Reshaping a minibinder against an anti-sigma factor antagonist

The target, an anti-sigma factor antagonist from Streptomycetaceae: MRTFHVGVTERPDRTVVTLTGELDSDTCPRVTRVTDTVSLTGRTLGLDLSGVSFMDSSGLNMLLVLRLRAEAENGALELYGMQEQGRRLLQLTGAGVLFSVRPALAV

The starting design, a 92-residue minibinder: SESLRKRLLYILELNAALAYVVERDGDEEFDELFRFVKRFANKFIKLLLDAEGMPKEEQEKVLEEIEERFEKAEKSVEEAVREFFEKRRRRR

The site is mostly helical, taking in the target's Ser57 to Arg69 and Gln85 to Leu98, with exposed leucines among polar and basic side chains. Two binder helices lie against it. All structures here are computed, and every verdict on binding is a prediction from those models, not a measurement.

Each variant makes one or two replacements in the incumbent, the best binder so far, and is compared with it.

Problem: What does E13V do in the binder's first helix?

Solution: Predicted binding is weaker. Glu13 forms a salt bridge with the target's Arg67 and rests against its Leu98. Valine is short and uncharged, so it cannot keep that bridge, though the variant has no reliable placement in which to check its contacts.

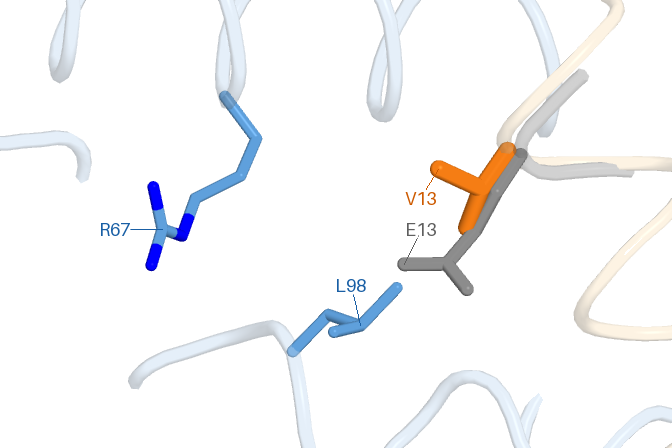
E13V beside the target's Arg67 and Leu98, with the old side chain gray, the new one orange and target residues blue. The close-ups each come from a single predicted structure, whose polar contacts are dashed; some don't hold up in repeat predictions, and the text doesn't count them.

Problem: How does L48Y fare in the second helix?

Solution: It underperforms badly in silico. Leu48 makes a nonpolar contact with the target's Leu92. The tyrosine's position is uncertain, but a rigid ring with a polar tip may fit that contact poorly.

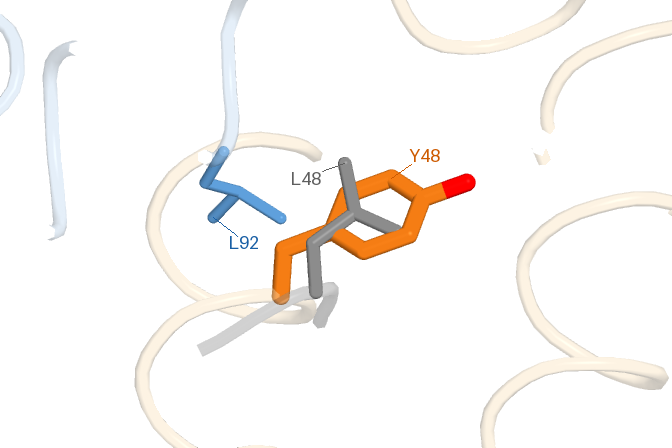
L48Y with the target's Leu92.

Problem: What happens with R5F?

Solution: It is predicted to weaken binding. Arg5 hydrogen-bonds to the target's backbone at Gln91 and Leu92 and lies along Leu92, Thr93 and Gly94. Phenylalanine's ring cannot make those bonds, a plausible cost, and no dependable binding arrangement emerges.

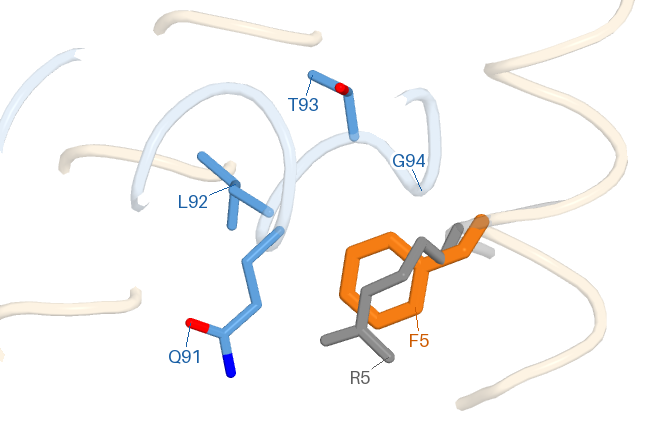
R5F with the target's Gln91, Leu92, Thr93 and Gly94.

Problem: How do L12Y and E13R perform together?

Solution: Predicted binding is much weaker. Leu12 nestles against the target's Leu60 and Thr93, where tyrosine may be too bulky, and Arg13 would bring a positive charge toward the target's Arg67. With both changed and the complex uncertain, neither can be singled out.

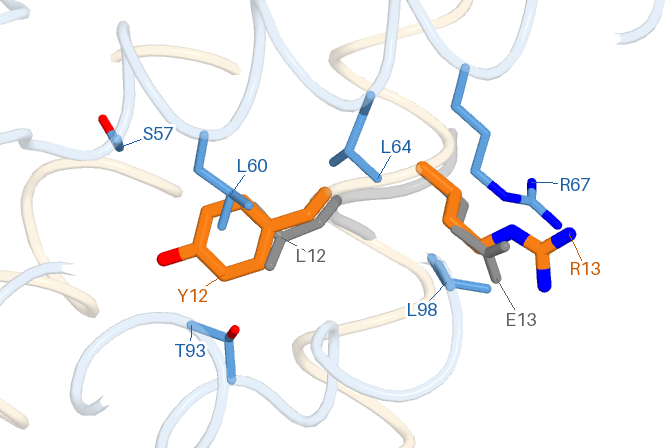
L12Y and E13R among the target's Ser57, Leu60, Leu64, Arg67, Thr93 and Leu98.

Problem: What about E13T?

Solution: This variant underperforms in silico, and its docking is doubtful. Threonine is polar, but like valine and arginine it lacks the negative charge that complements the target's Arg67. Glutamate's charge and reach probably both help here.

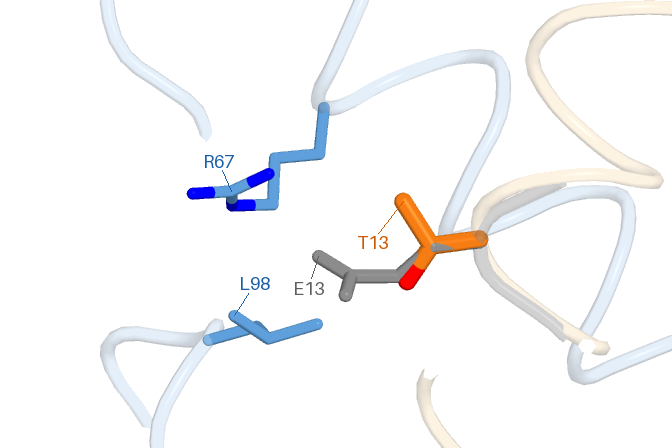
E13T with the target's Arg67 and Leu98.

Problem: What is the effect of L9H with L12E?

Solution: The pair is predicted to weaken binding sharply. Leu9 covers the target's Gly94 and Ala95, while Leu12 meets its Leu60 and Thr93. Burying a charge at 12 could be costly, but the model is too unsure to show new contacts, and the two effects cannot be separated.

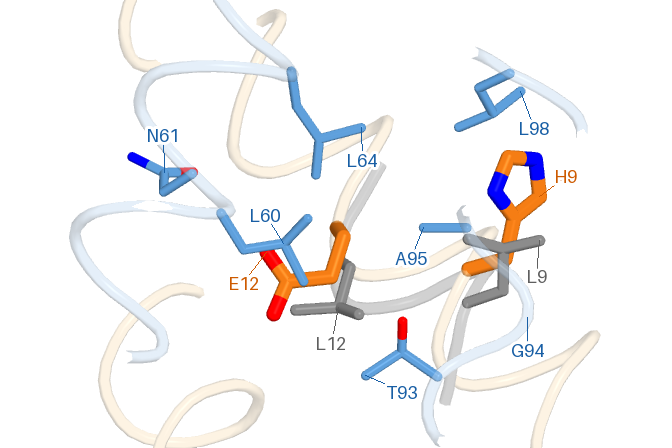
L9H and L12E near the target's Leu60, Asn61, Leu64, Thr93, Gly94, Ala95 and Leu98.

Problem: How does L49M compare?

Solution: Predicted binding is stronger, and this becomes the incumbent. Leu49 sits against the target's Leu92, whereas Met49 only grazes Gln85, Leu89 and Leu92. A flexible nonpolar chain may settle more easily here, but these light contacts do not explain the gain.

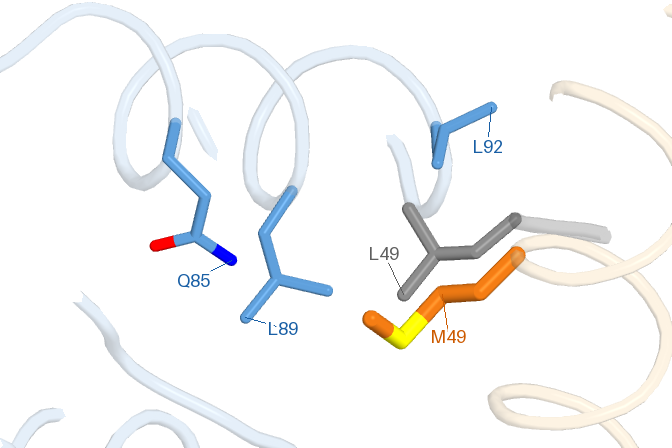
L49M with the target's Gln85, Leu89 and Leu92.

Problem: What does A16M do?

Solution: It underperforms by a wide margin in silico. Ala16 presses its lone methyl group against the target's Leu64. Methionine cannot be placed with any assurance, and may need more room than there is.

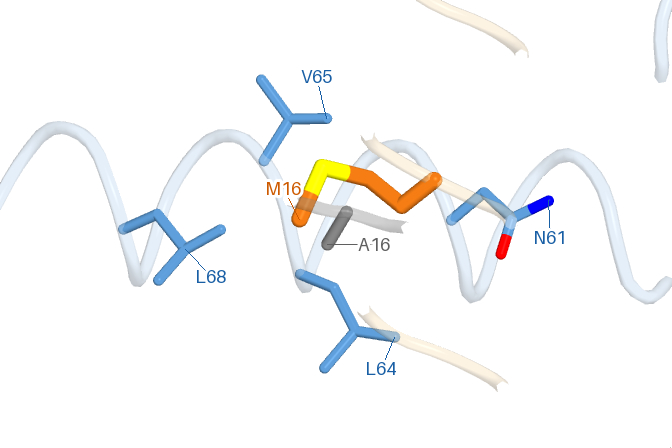
A16M with the target's Asn61, Leu64, Val65 and Leu68.

Problem: Next door, what comes of A17S?

Solution: Predicted binding is essentially unchanged, so the incumbent stays. Both alanine and serine merely brush the target's Leu68, suggesting that a small hydroxyl matters little at this edge.

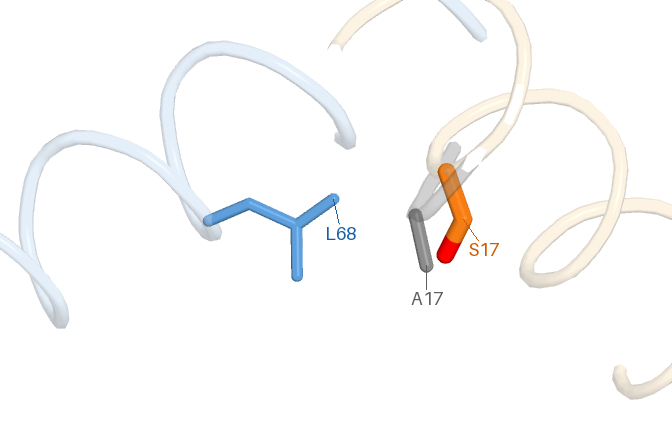
A17S with the target's Leu68.

Problem: How does N42D fare?

Solution: It outperforms the incumbent in silico and is kept. Asp42 retains asparagine's hydrogen bond to the target's Ser57, and the binder's Met49 now settles onto the target's Leu92. A charged carboxylate may be the better acceptor for serine's hydroxyl.

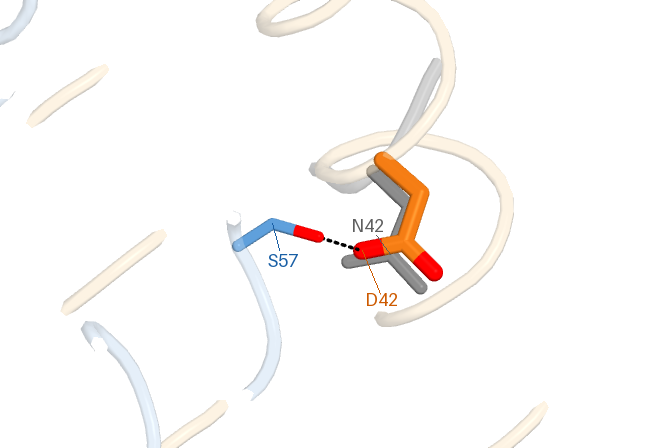
N42D with the target's Ser57.

Problem: What happens when L9F accompanies A16M?

Solution: Predicted binding is far weaker. Phe9 trades leucine's contact with the target's Gly94 for Leu64 and Leu98, keeping Ala95. Met16 spreads from the target's Leu64 to Asn61, Val65 and Leu68, and Met49 gains contacts with its Arg88 and Leu89.

However, the binder's Glu13 loses both Arg67 and Leu98, and its Tyr20 leaves Arg69. The added bulk seems to shift the binder, so new contacts come at the expense of old ones. A16M already does poorly alone, leaving Phe9's share unknown.

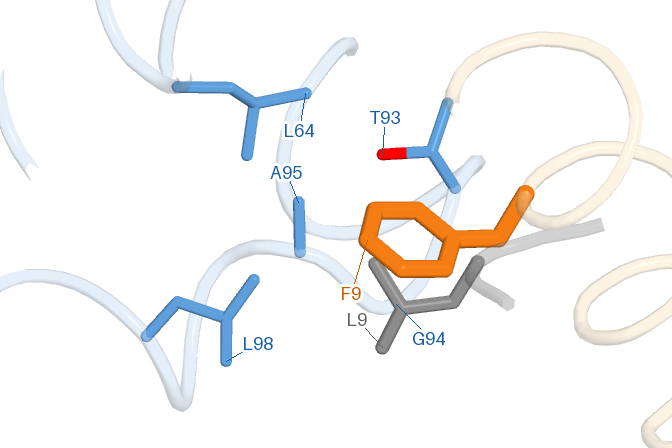
L9F with the target's Leu64, Thr93, Gly94, Ala95 and Leu98.

Problem: What does A19Q change?

Solution: It is predicted to strengthen binding and is carried forward. Ala19 hardly reaches the target's Asn61 and Val65, while Gln19 hydrogen-bonds to the first and leans on the second. The binder's Leu8 also meets the target's Thr93, and Ala16 picks up Val65. The longer side chain appears to span a gap.

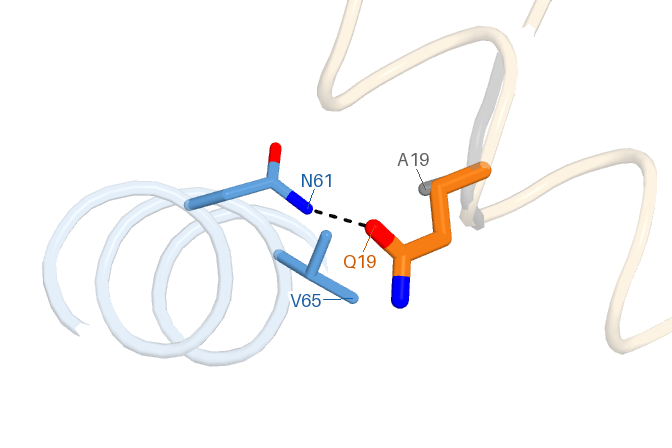
A19Q with the target's Asn61 and Val65.

Problem: How does A16V perform?

Solution: It falls far short of the incumbent in silico. Val16 adds the target's Leu68 to alanine's Leu64 and Val65, but the Glu13 salt bridge disappears, and the binder's Gln19 and Tyr20 lose Val65 and Arg69 respectively. Like methionine, valine probably wedges the surfaces apart.

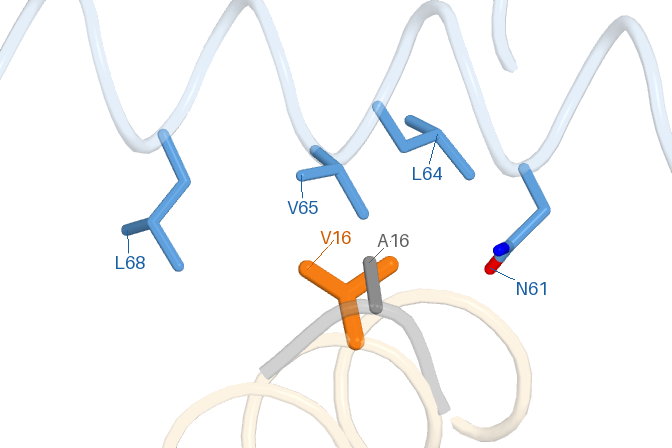
A16V with the target's Asn61, Leu64, Val65 and Leu68.

Problem: What is the effect of L9Q?

Solution: Predicted binding is about level, and Leu9 stays. Glutamine keeps the target's Gly94 and Leu98 but gives up Ala95, while the binder's Ala16 loses Val65. Position 9 apparently need not be strictly hydrophobic.

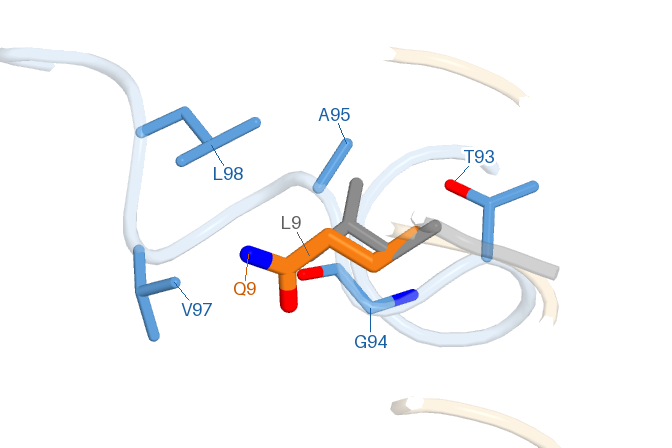
L9Q with the target's Thr93, Gly94, Ala95, Val97 and Leu98.

Problem: What does I45V do?

Solution: It is predicted to strengthen binding and joins the incumbent. Ile45 touches the target's Ser57 and Thr93, and Val45 only Ser57. Trimming one carbon might ease crowding, though the contacts alone do not account for the improvement.

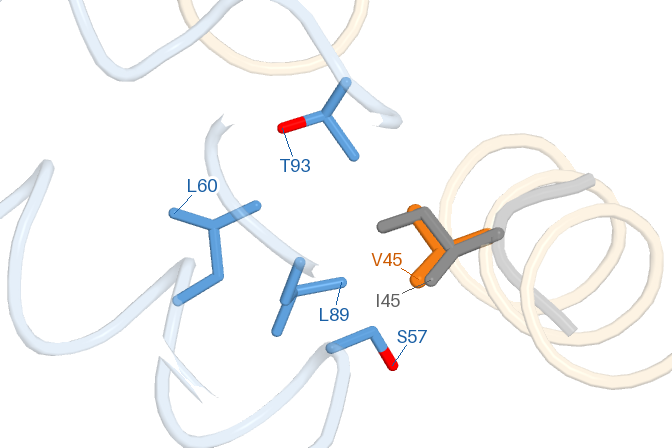
I45V with the target's Ser57, Leu60, Leu89 and Thr93.

Problem: How do N15A and Q19R perform together?

Solution: They outperform the incumbent in silico, and both are kept. The hydrogen bonds from Asn15 and Gln19 to the target's Asn61 vanish: Ala15 just skims Asn61, and Arg19 stays against Val65. Meanwhile the binder's Leu12 gains contact with the target's Leu60, Tyr20 with Val65, and Lys38 hydrogen-bonds to Ser58. A better overall seating may outweigh the lost bonds, but neither replacement can take sole credit.

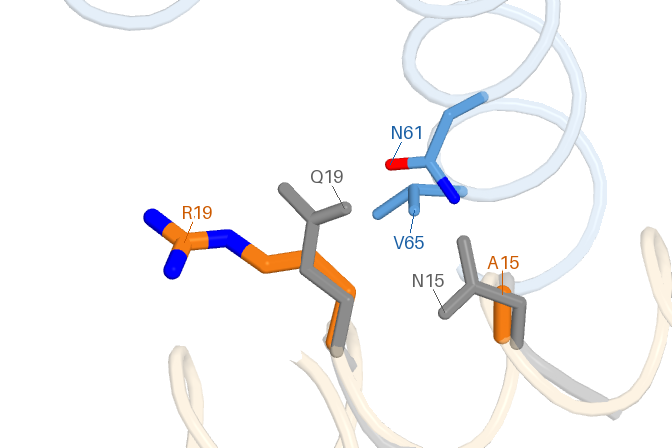
Q19R and N15A with the target's Asn61 and Val65.

This last variant is the overall best, carrying N15A, A19R, N42D, I45V and L49M. Its interface is modelled with confidence, and predicted binding is far stronger than at the start.

The final design: SESLRKRLLYILELAAALRYVVERDGDEEFDELFRFVKRFADKFVKLLMDAEGMPKEEQEKVLEEIEERFEKAEKSVEEAVREFFEKRRRRR

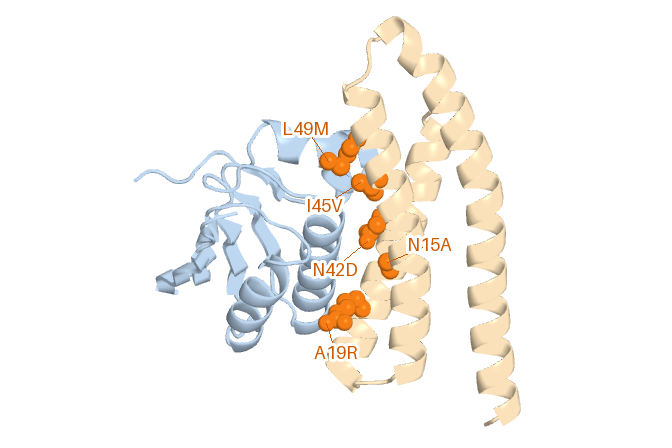
The final complex, with the target pale blue, the binder pale orange and side chains that differ from the start as orange spheres.

What does this target want? The predictions favor a close-fitting nonpolar center: the binder's Leu12 against the target's Leu60 and Thr93, tiny Ala16 against Leu64 and Val65, compact Val45 by Ser57, Leu48 on Leu92, and flexible Met49 on Leu92 and Phe54. Long side chains at 19 and 20 cover the target's Val65, with Tyr20 extending to Leu68 and Arg69.

Around that center, they favor polar pairings: the binder's Asp42 with Ser57, Lys38 with Ser58, and Glu52 with Arg88, although the last two are never varied. Arg5 and Glu13 beat the alternatives tried, even though the final model retains only their packing, without the original hydrogen bonds and salt bridge. Position 9 tolerates glutamine, and 17 serine.

The predictions argue against enlarging Ala16, placing the tested aromatic rings at 5 or 48, and giving up glutamate at 13. Tyrosine and glutamate at 12 are also suspect, though tested only in pairs. Above all, they favor replacements that let both helices sit well over those that add local contacts while dislodging others.